# Redesigning a nanobody against a fungal histidine phosphotransfer protein

The target was a histidine phosphotransfer protein from fungi: MDDEDDHEFSHSIVLDYFKQAETTFEDMDIALEAKNLRELSRLGHFLKGSSAAIGLRKVKATCEKIQNIGNCKDGENVLTVKDALSRIIPLLPQVKAEYFEAEEYLKTFYEEQEGR

The starting nanobody, numbered sequentially along its chain, was: QVQLVESGGGSVQAGGSLRLSCVASGDTSSVRTLGWFRQAPGKEREGVAALRRRARITYYADSVKGRFTVSLDNAKNTVYLQMNSLKPEDTALYYCAAATNLLTRYDNLDDYDYWGQGTQVTVSA

This is the structural model for those sequences.
């Protein structure tokens, strides 16, 4: 779980983030099925920024990998389309798992503030 | 209102497999999470697996990880629980549940708004 302090954000901002993340994951699934690396990179970049703003380090880091690999880059190396797609396949379940852990943490935090 | 009807339960020997189905009907567009719960005789109802419809995020109880798989066929409004490598301790009445709230905890019974009647799974040694 990311250890940044999330309680400084209003509940409504975090709920908006959850809604955006669900839509983004749905769009990532569609893009991967269509083998659309450019869209995967765009979606990775978008969720990276949103996750950074909330302080979710693991989700941000995995989104950055998706962004870069979707651009067919691995550091200085250029990836083929086939290699980039094969590398993104395991990253989607990884980022979803990281997101779910963060979501559960945040939901518990706000439930405690609201008296359950 | 959402109605949930489970099917596919039965008796199998340990090591066997079963596939449970849960057909959702009614105002299913409001459903955000579909979950599977079970209740063994003399025990509390417990969460087994869940699936977030849009994000396709899945969750499993530790006791079933690697053996059970939850999946969804949106065209049929049907959620499945594929149960492999079944053990006698999996014997229970299995319930399908649906939640409409974004903040549903997968294993919290109180977060689910709609429930099916259950289907019995019996695993003999």
């Amino acid at each position: 779980m990311d250890d940044e302090d999330d309680h400084e954000f209003s509940h409504s901002i975090v709920l908006d983030y959850f809604k955006q993340a669900e839509t983004t994951f749905e769009d990532m699934d569609i893009a991967l099925e269509a083998k659309n690396l450019r869209e995967l990179s765009r979606l990775g970049h978008f969720l990276k920024g949103s996750s950074a703003a909330i302080g979710l380090r693991k989700v941000k880091a995995t989104c950055e990998k998706i962004q870069n690999i979707g651009n067919c880059k691995d550091g200085e190396n250029v990836l083929t389309v086939k290699d980039a797609l094969s590398r993104i396949i395991p990253l989607l379940p990884q980022v979803k798992a990281e997101y779910f852990e963060a979501e559960e943490y945040l939901k518990t935090f706000y439930e405690e503030q609201e008296g359950r | 209102q959402v109605q949930l009807v489970e099917s596919g339960g039965g008796s199998v020997q340990a090591g066997g497999s079963l596939r449970l189905s849960c057909v959702a009907s009614g105002d299913t567009s409001s459903v955000r999470t579909l979950g599977w719960f079970r209740q063994a005789p003399g025990k509390e109802r417990e969460g087994v697996a869940a699936l977030r419809r849009r994000a396709r995020i899945t969750y499993y109880a530790d006791s079933v990880k690697g053996r059970f798989t939850v999946s969804l066929d949106n065209a049929k409004n049907t959620v499945y629980l594929q149960m492999n490598s079944l053990k006698p301790e999996d014997t229970a009445l299995y319930y399908c549940a649906a939640a409409t709230n974004l903040l549903t905890r997968y294993d919290n019974l109180d977060d689910y708004d709609y429930w099916g009647q259950g289907t019995q799974v019996t695993v003999s040694a």

All structures and binding outcomes here were predicted by computer, and none was measured in an experiment.

1. After R56N, the binder was predicted to bind more loosely than the starting design, which remained the parent sequence. In the binder's CDR2 loop, R56 had only grazed target D29 and K96, yet with asparagine there the complex could not be modelled reliably. Losing a positive charge near an acidic residue may have mattered, though such faint contacts offered little explanation.

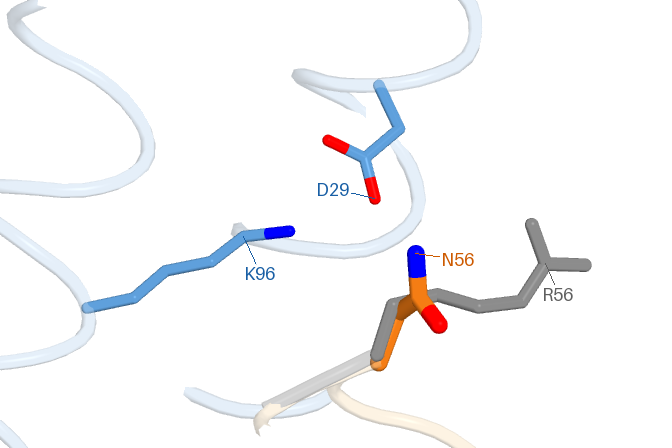
R56N is overlaid on the parent's pose near target D29 and K96, with the old side chain gray, the new one orange and target residues blue. The close-ups each come from a single predicted structure, whose polar contacts are dashed; some don't hold up in repeat predictions, and the text doesn't count them.

2. The CDR3 replacement T104G helped predicted binding. This position formed a backbone hydrogen bond to target K107, which survived the loss of the side chain. Elsewhere, binder R54 gained a hydrogen bond to target T23. Glycine allows backbone shapes that threonine resists, so the loop may have settled more comfortably. This mutant became the parent sequence.

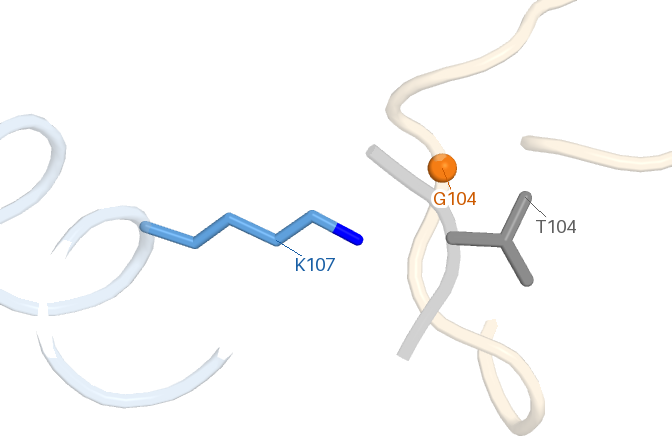
T104G is shown with target K107.

3. For the R52T mutant, predicted affinity declined sharply. R52, in the binder's CDR2, had formed a salt bridge with target E103, despite lying close to the positive charge of target K107. With threonine, no dependable binding arrangement emerged. A short, neutral side chain probably could not stand in for arginine's reach and charge, and R52 stayed.

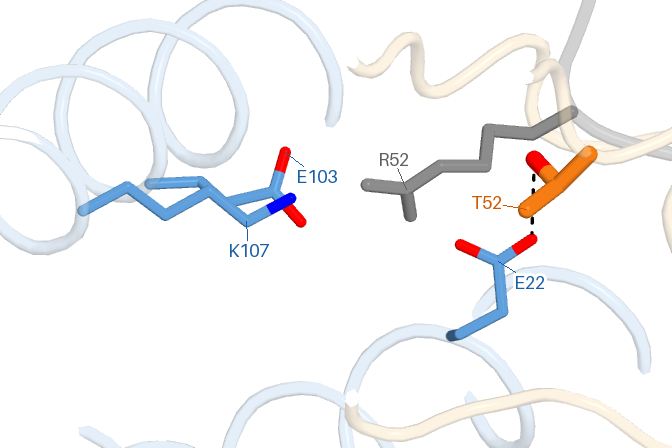
R52T is shown with target E22, E103 and K107.

4. R32K, in CDR1, seemed to help modelled binding and was carried forward. Neither arginine nor lysine made a lasting contact with the target from here. Over in CDR2, binder R52 came to rest against target E22, while binder R54 lost its hydrogen bond to target T23. The benefit may have been indirect, as these shifts did not clearly explain it.

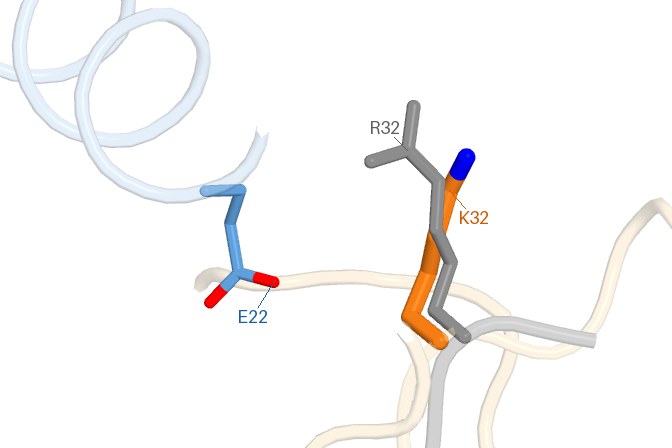
R32K is shown with target E22.

5. Compared with the parent sequence, D110K was predicted to bind about equally well. This CDR3 position had no consistent contact with the target before or after, which probably explains why even a charge reversal made so little difference. The replacement was not kept.

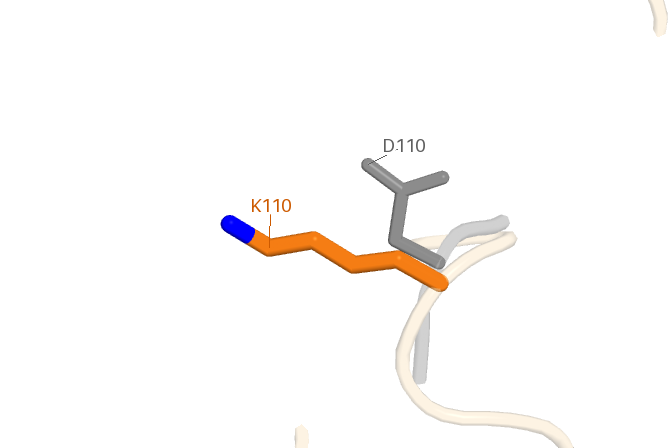
D110K is shown with no target residue near enough to draw.

6. After A55D, the binder was expected to bind far more loosely. In CDR2, A55 had nestled against target E22 and F25, with backbone hydrogen bonds to target E22 and K96. The mutant could not be placed on the target with confidence. Aspartate added bulk and negative charge beside a glutamate and an aromatic ring, plausibly a poor fit in both respects. Alanine was retained.

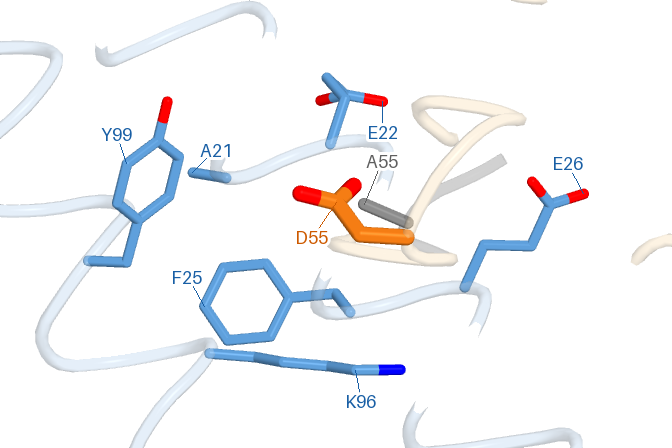
A55D is overlaid on the parent's pose among target residues including E22, F25, E26 and K96.

7. L103D neither helped nor hurt predicted binding appreciably. The CDR3 leucine had lain against target L15 and F18, whereas aspartate only brushed target L15 and K107. Giving up hydrophobic packing usually carries a cost, so either this patch contributed little or attraction to the lysine offset the loss. The parent sequence kept its leucine.

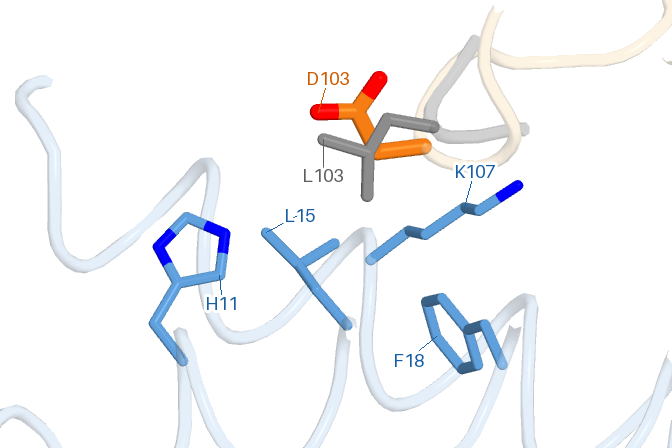
L103D is shown with target H11, L15, F18 and K107.

8. For the R52K mutant, computed affinity fell steeply, and the replacement was dropped. Lysine preserved arginine's salt bridges to target E22 and E103, its packing against E22 and its proximity to target K107. However, binder I57 lost contact with target F100, and binder L102 with target K19. Charge alone was apparently insufficient: arginine's longer reach and broad, flat tip may have held both loops in a better position.

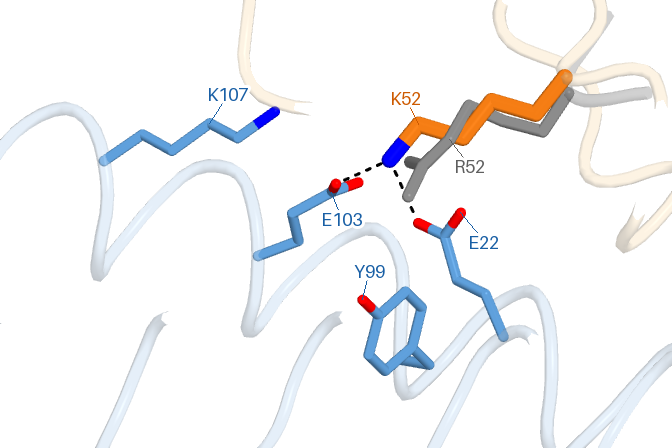
R52K is shown with target E22, Y99, E103 and K107.

9. Y106V appeared to strengthen predicted binding and joined the parent sequence. The tyrosine in CDR3 had made no steady contact with the target, but valine settled against target F100, a ring also contacted by binder Y59. A compact, branched hydrophobic side chain may have fitted beside that ring where the larger tyrosine could not.

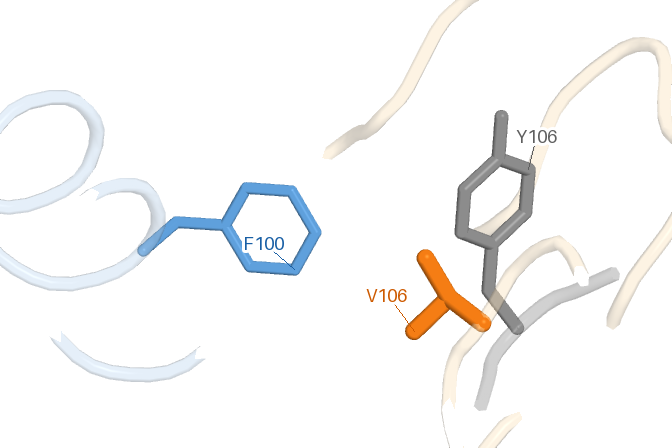
Y106V is shown with target F100.

10. Against the updated parent sequence, A55T fared far worse in the predictions and was discarded. Alanine's close fit against target E22 and F25, along with its backbone hydrogen bonds, gave way to an uncertain placement of the binder. Threonine is neutral, so charge repulsion could not explain both this result and A55D. Limited room was the likelier common cause.

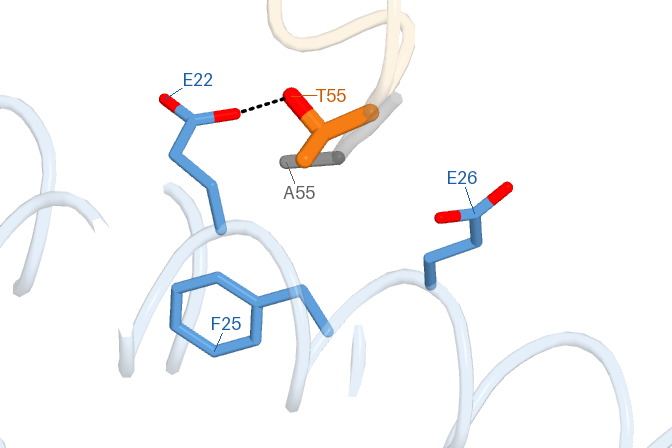
A55T is shown with target E22, F25 and E26.

11. After D111Y, the binder was predicted to hold on much more weakly. Binder D111, in CDR3, had made a salt bridge with target R116 while sitting near the like charge of target E111. Tyrosine removed that possible repulsion but also the charge needed for the bridge, and no trustworthy complex emerged. The bridge may have outweighed the repulsion, or the ring may have been too bulky. Aspartate stayed.

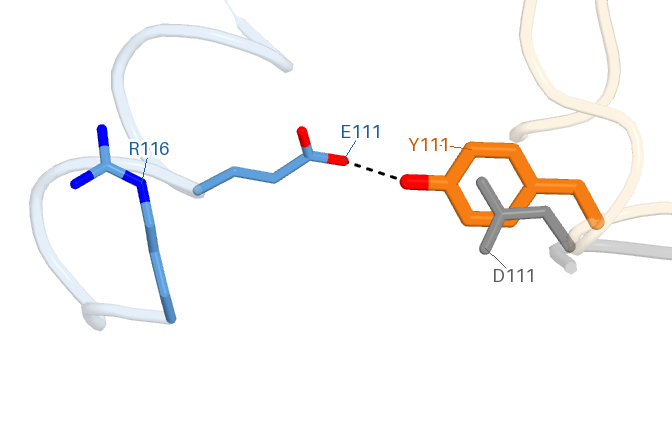
Binder replacement D111Y is shown with target E111 and R116.

12. R105L badly hurt predicted binding and was not adopted. This CDR3 arginine had leaned against target T108, hydrogen-bonded to it and formed a salt bridge with target E111. With leucine, the binder's position became uncertain. A leucine side chain can pack but offers neither charge nor hydrogen bonds, suggesting that the polar interactions were what counted here.

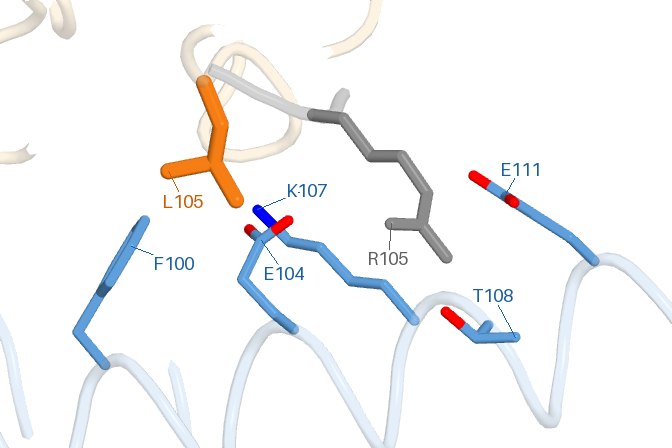
R105L is overlaid on the parent's pose near target F100, E104, K107, T108 and E111.

13. For the Y59F mutant, modelled affinity dropped substantially, so tyrosine remained. Both rings rested against target F100 from this CDR2 position, and the only chemical difference was tyrosine's hydroxyl. Elsewhere, binder A55 lost its backbone hydrogen bond to target E22. The hydroxyl may have helped to position the loop, but the local contacts did not account for so large an effect.

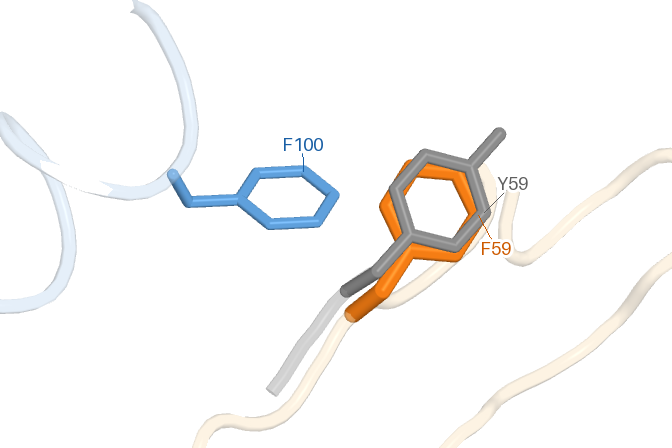
Y59F is shown with target F100.

14. Y59L seemed to do great harm to predicted binding and was also set aside. Where tyrosine had met target F100, leucine left the binder without a convincing docked position. Leucine is hydrophobic but lacks both the ring and the hydroxyl. Together with Y59F, this suggested that hydrophobicity alone was not enough here.

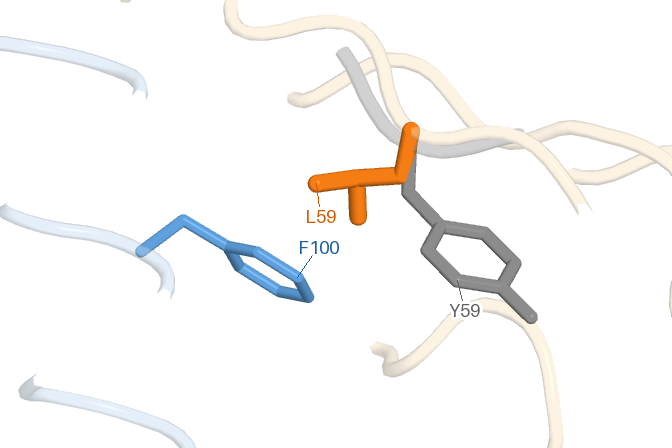
Y59L is shown with target F100.

15. Relative to the parent sequence, A55N was predicted to bind far worse. Asparagine hydrogen-bonded to target E22, including its backbone, packed against target F25 and E26, and kept the backbone bond to target K96. Meanwhile, binder L102 lost contact with target K19. The new bonds looked attractive, but as with aspartate and threonine, the larger side chain may have disturbed a close fit. Alanine again stayed.

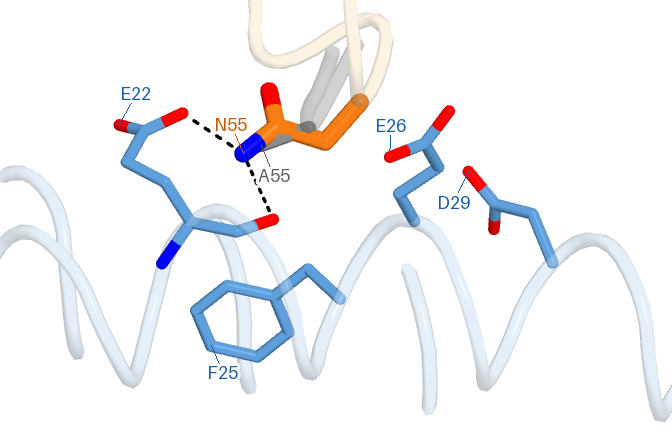
A55N is shown with target E22, F25, E26 and D29.

16. After N108R, the binder was predicted to bind more tightly, and this mutant became the parent sequence. The CDR3 asparagine had no stable contact with the target, whereas arginine formed a salt bridge with target E111, already a partner of binder R105. A long, positive side chain probably suited this position because it could span the gap to the glutamate.

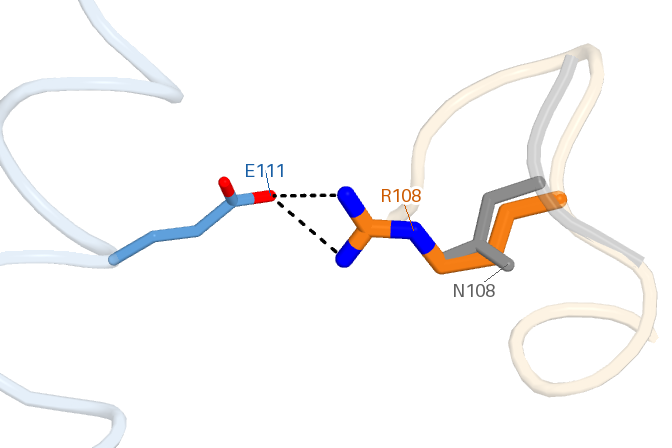
N108R is shown with target E111.

17. Y59W left predicted binding about where it was and was not carried forward. Tryptophan lay against target F100, as tyrosine had. Both pair an aromatic surface with a hydrogen-bond donor, a combination missing from phenylalanine and leucine. That could explain the pattern at this position, although no hydrogen bond from either residue to the target was seen.

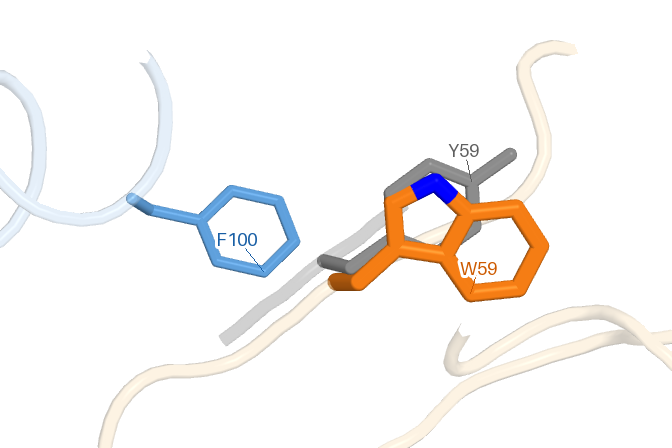
Y59W is shown with target F100.

The best design overall carried R32K+T104G+Y106V+N108R. It was predicted to bind far better than the starting nanobody, and its interface was modelled with confidence.

Its sequence was: QVQLVESGGGSVQAGGSLRLSCVASGDTSSVKTLGWFRQAPGKEREGVAALRRRARITYYADSVKGRFTVSLDNAKNTVYLQMNSLKPEDTALYYCAAATNLLGRVDRLDDYDYWGQGTQVTVSA

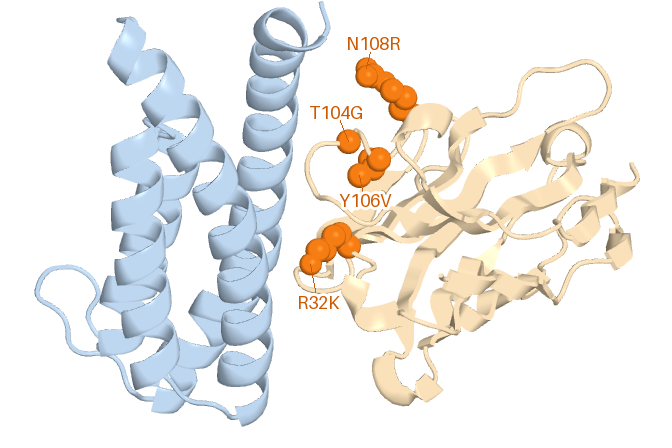
The final complex is shown with the target pale blue, the binder pale orange and the side chains that differ from the start as orange spheres.

Taken together, the predictions favored a binder that met the glutamates on the target's helices with arginines and covered the neighboring aromatic residues with well-fitted side chains. In CDR2, that meant R52 bridging to target E22 and E103, a small alanine at 55 against target E22 and F25, and tyrosine or tryptophan at 59 against target F100. Binder R54 paired with target E26, and binder I57 lay against target F25, K96, Y99 and F100, though neither position was varied.

In CDR3, the predictions favored glycine at 104, with its backbone bond to target K107, a compact valine at 106 against target F100, and arginines at 105 and 108 facing target E111. Binder L102 and L103 covered the patch around target F18, although position 103 tolerated aspartate. In CDR1, lysine was preferred at 32 without any steady contact of its own.

The changes to avoid, according to the predictions, were enlarging binder A55, shortening R52 even to lysine, swapping R56 or R105 for the neutral residues tried, and putting phenylalanine or leucine at 59. Removing negative charge was no general remedy either: reversing it at binder position 110 gained nothing, and binder D111, which had paired with target R116, was strongly preferred over tyrosine.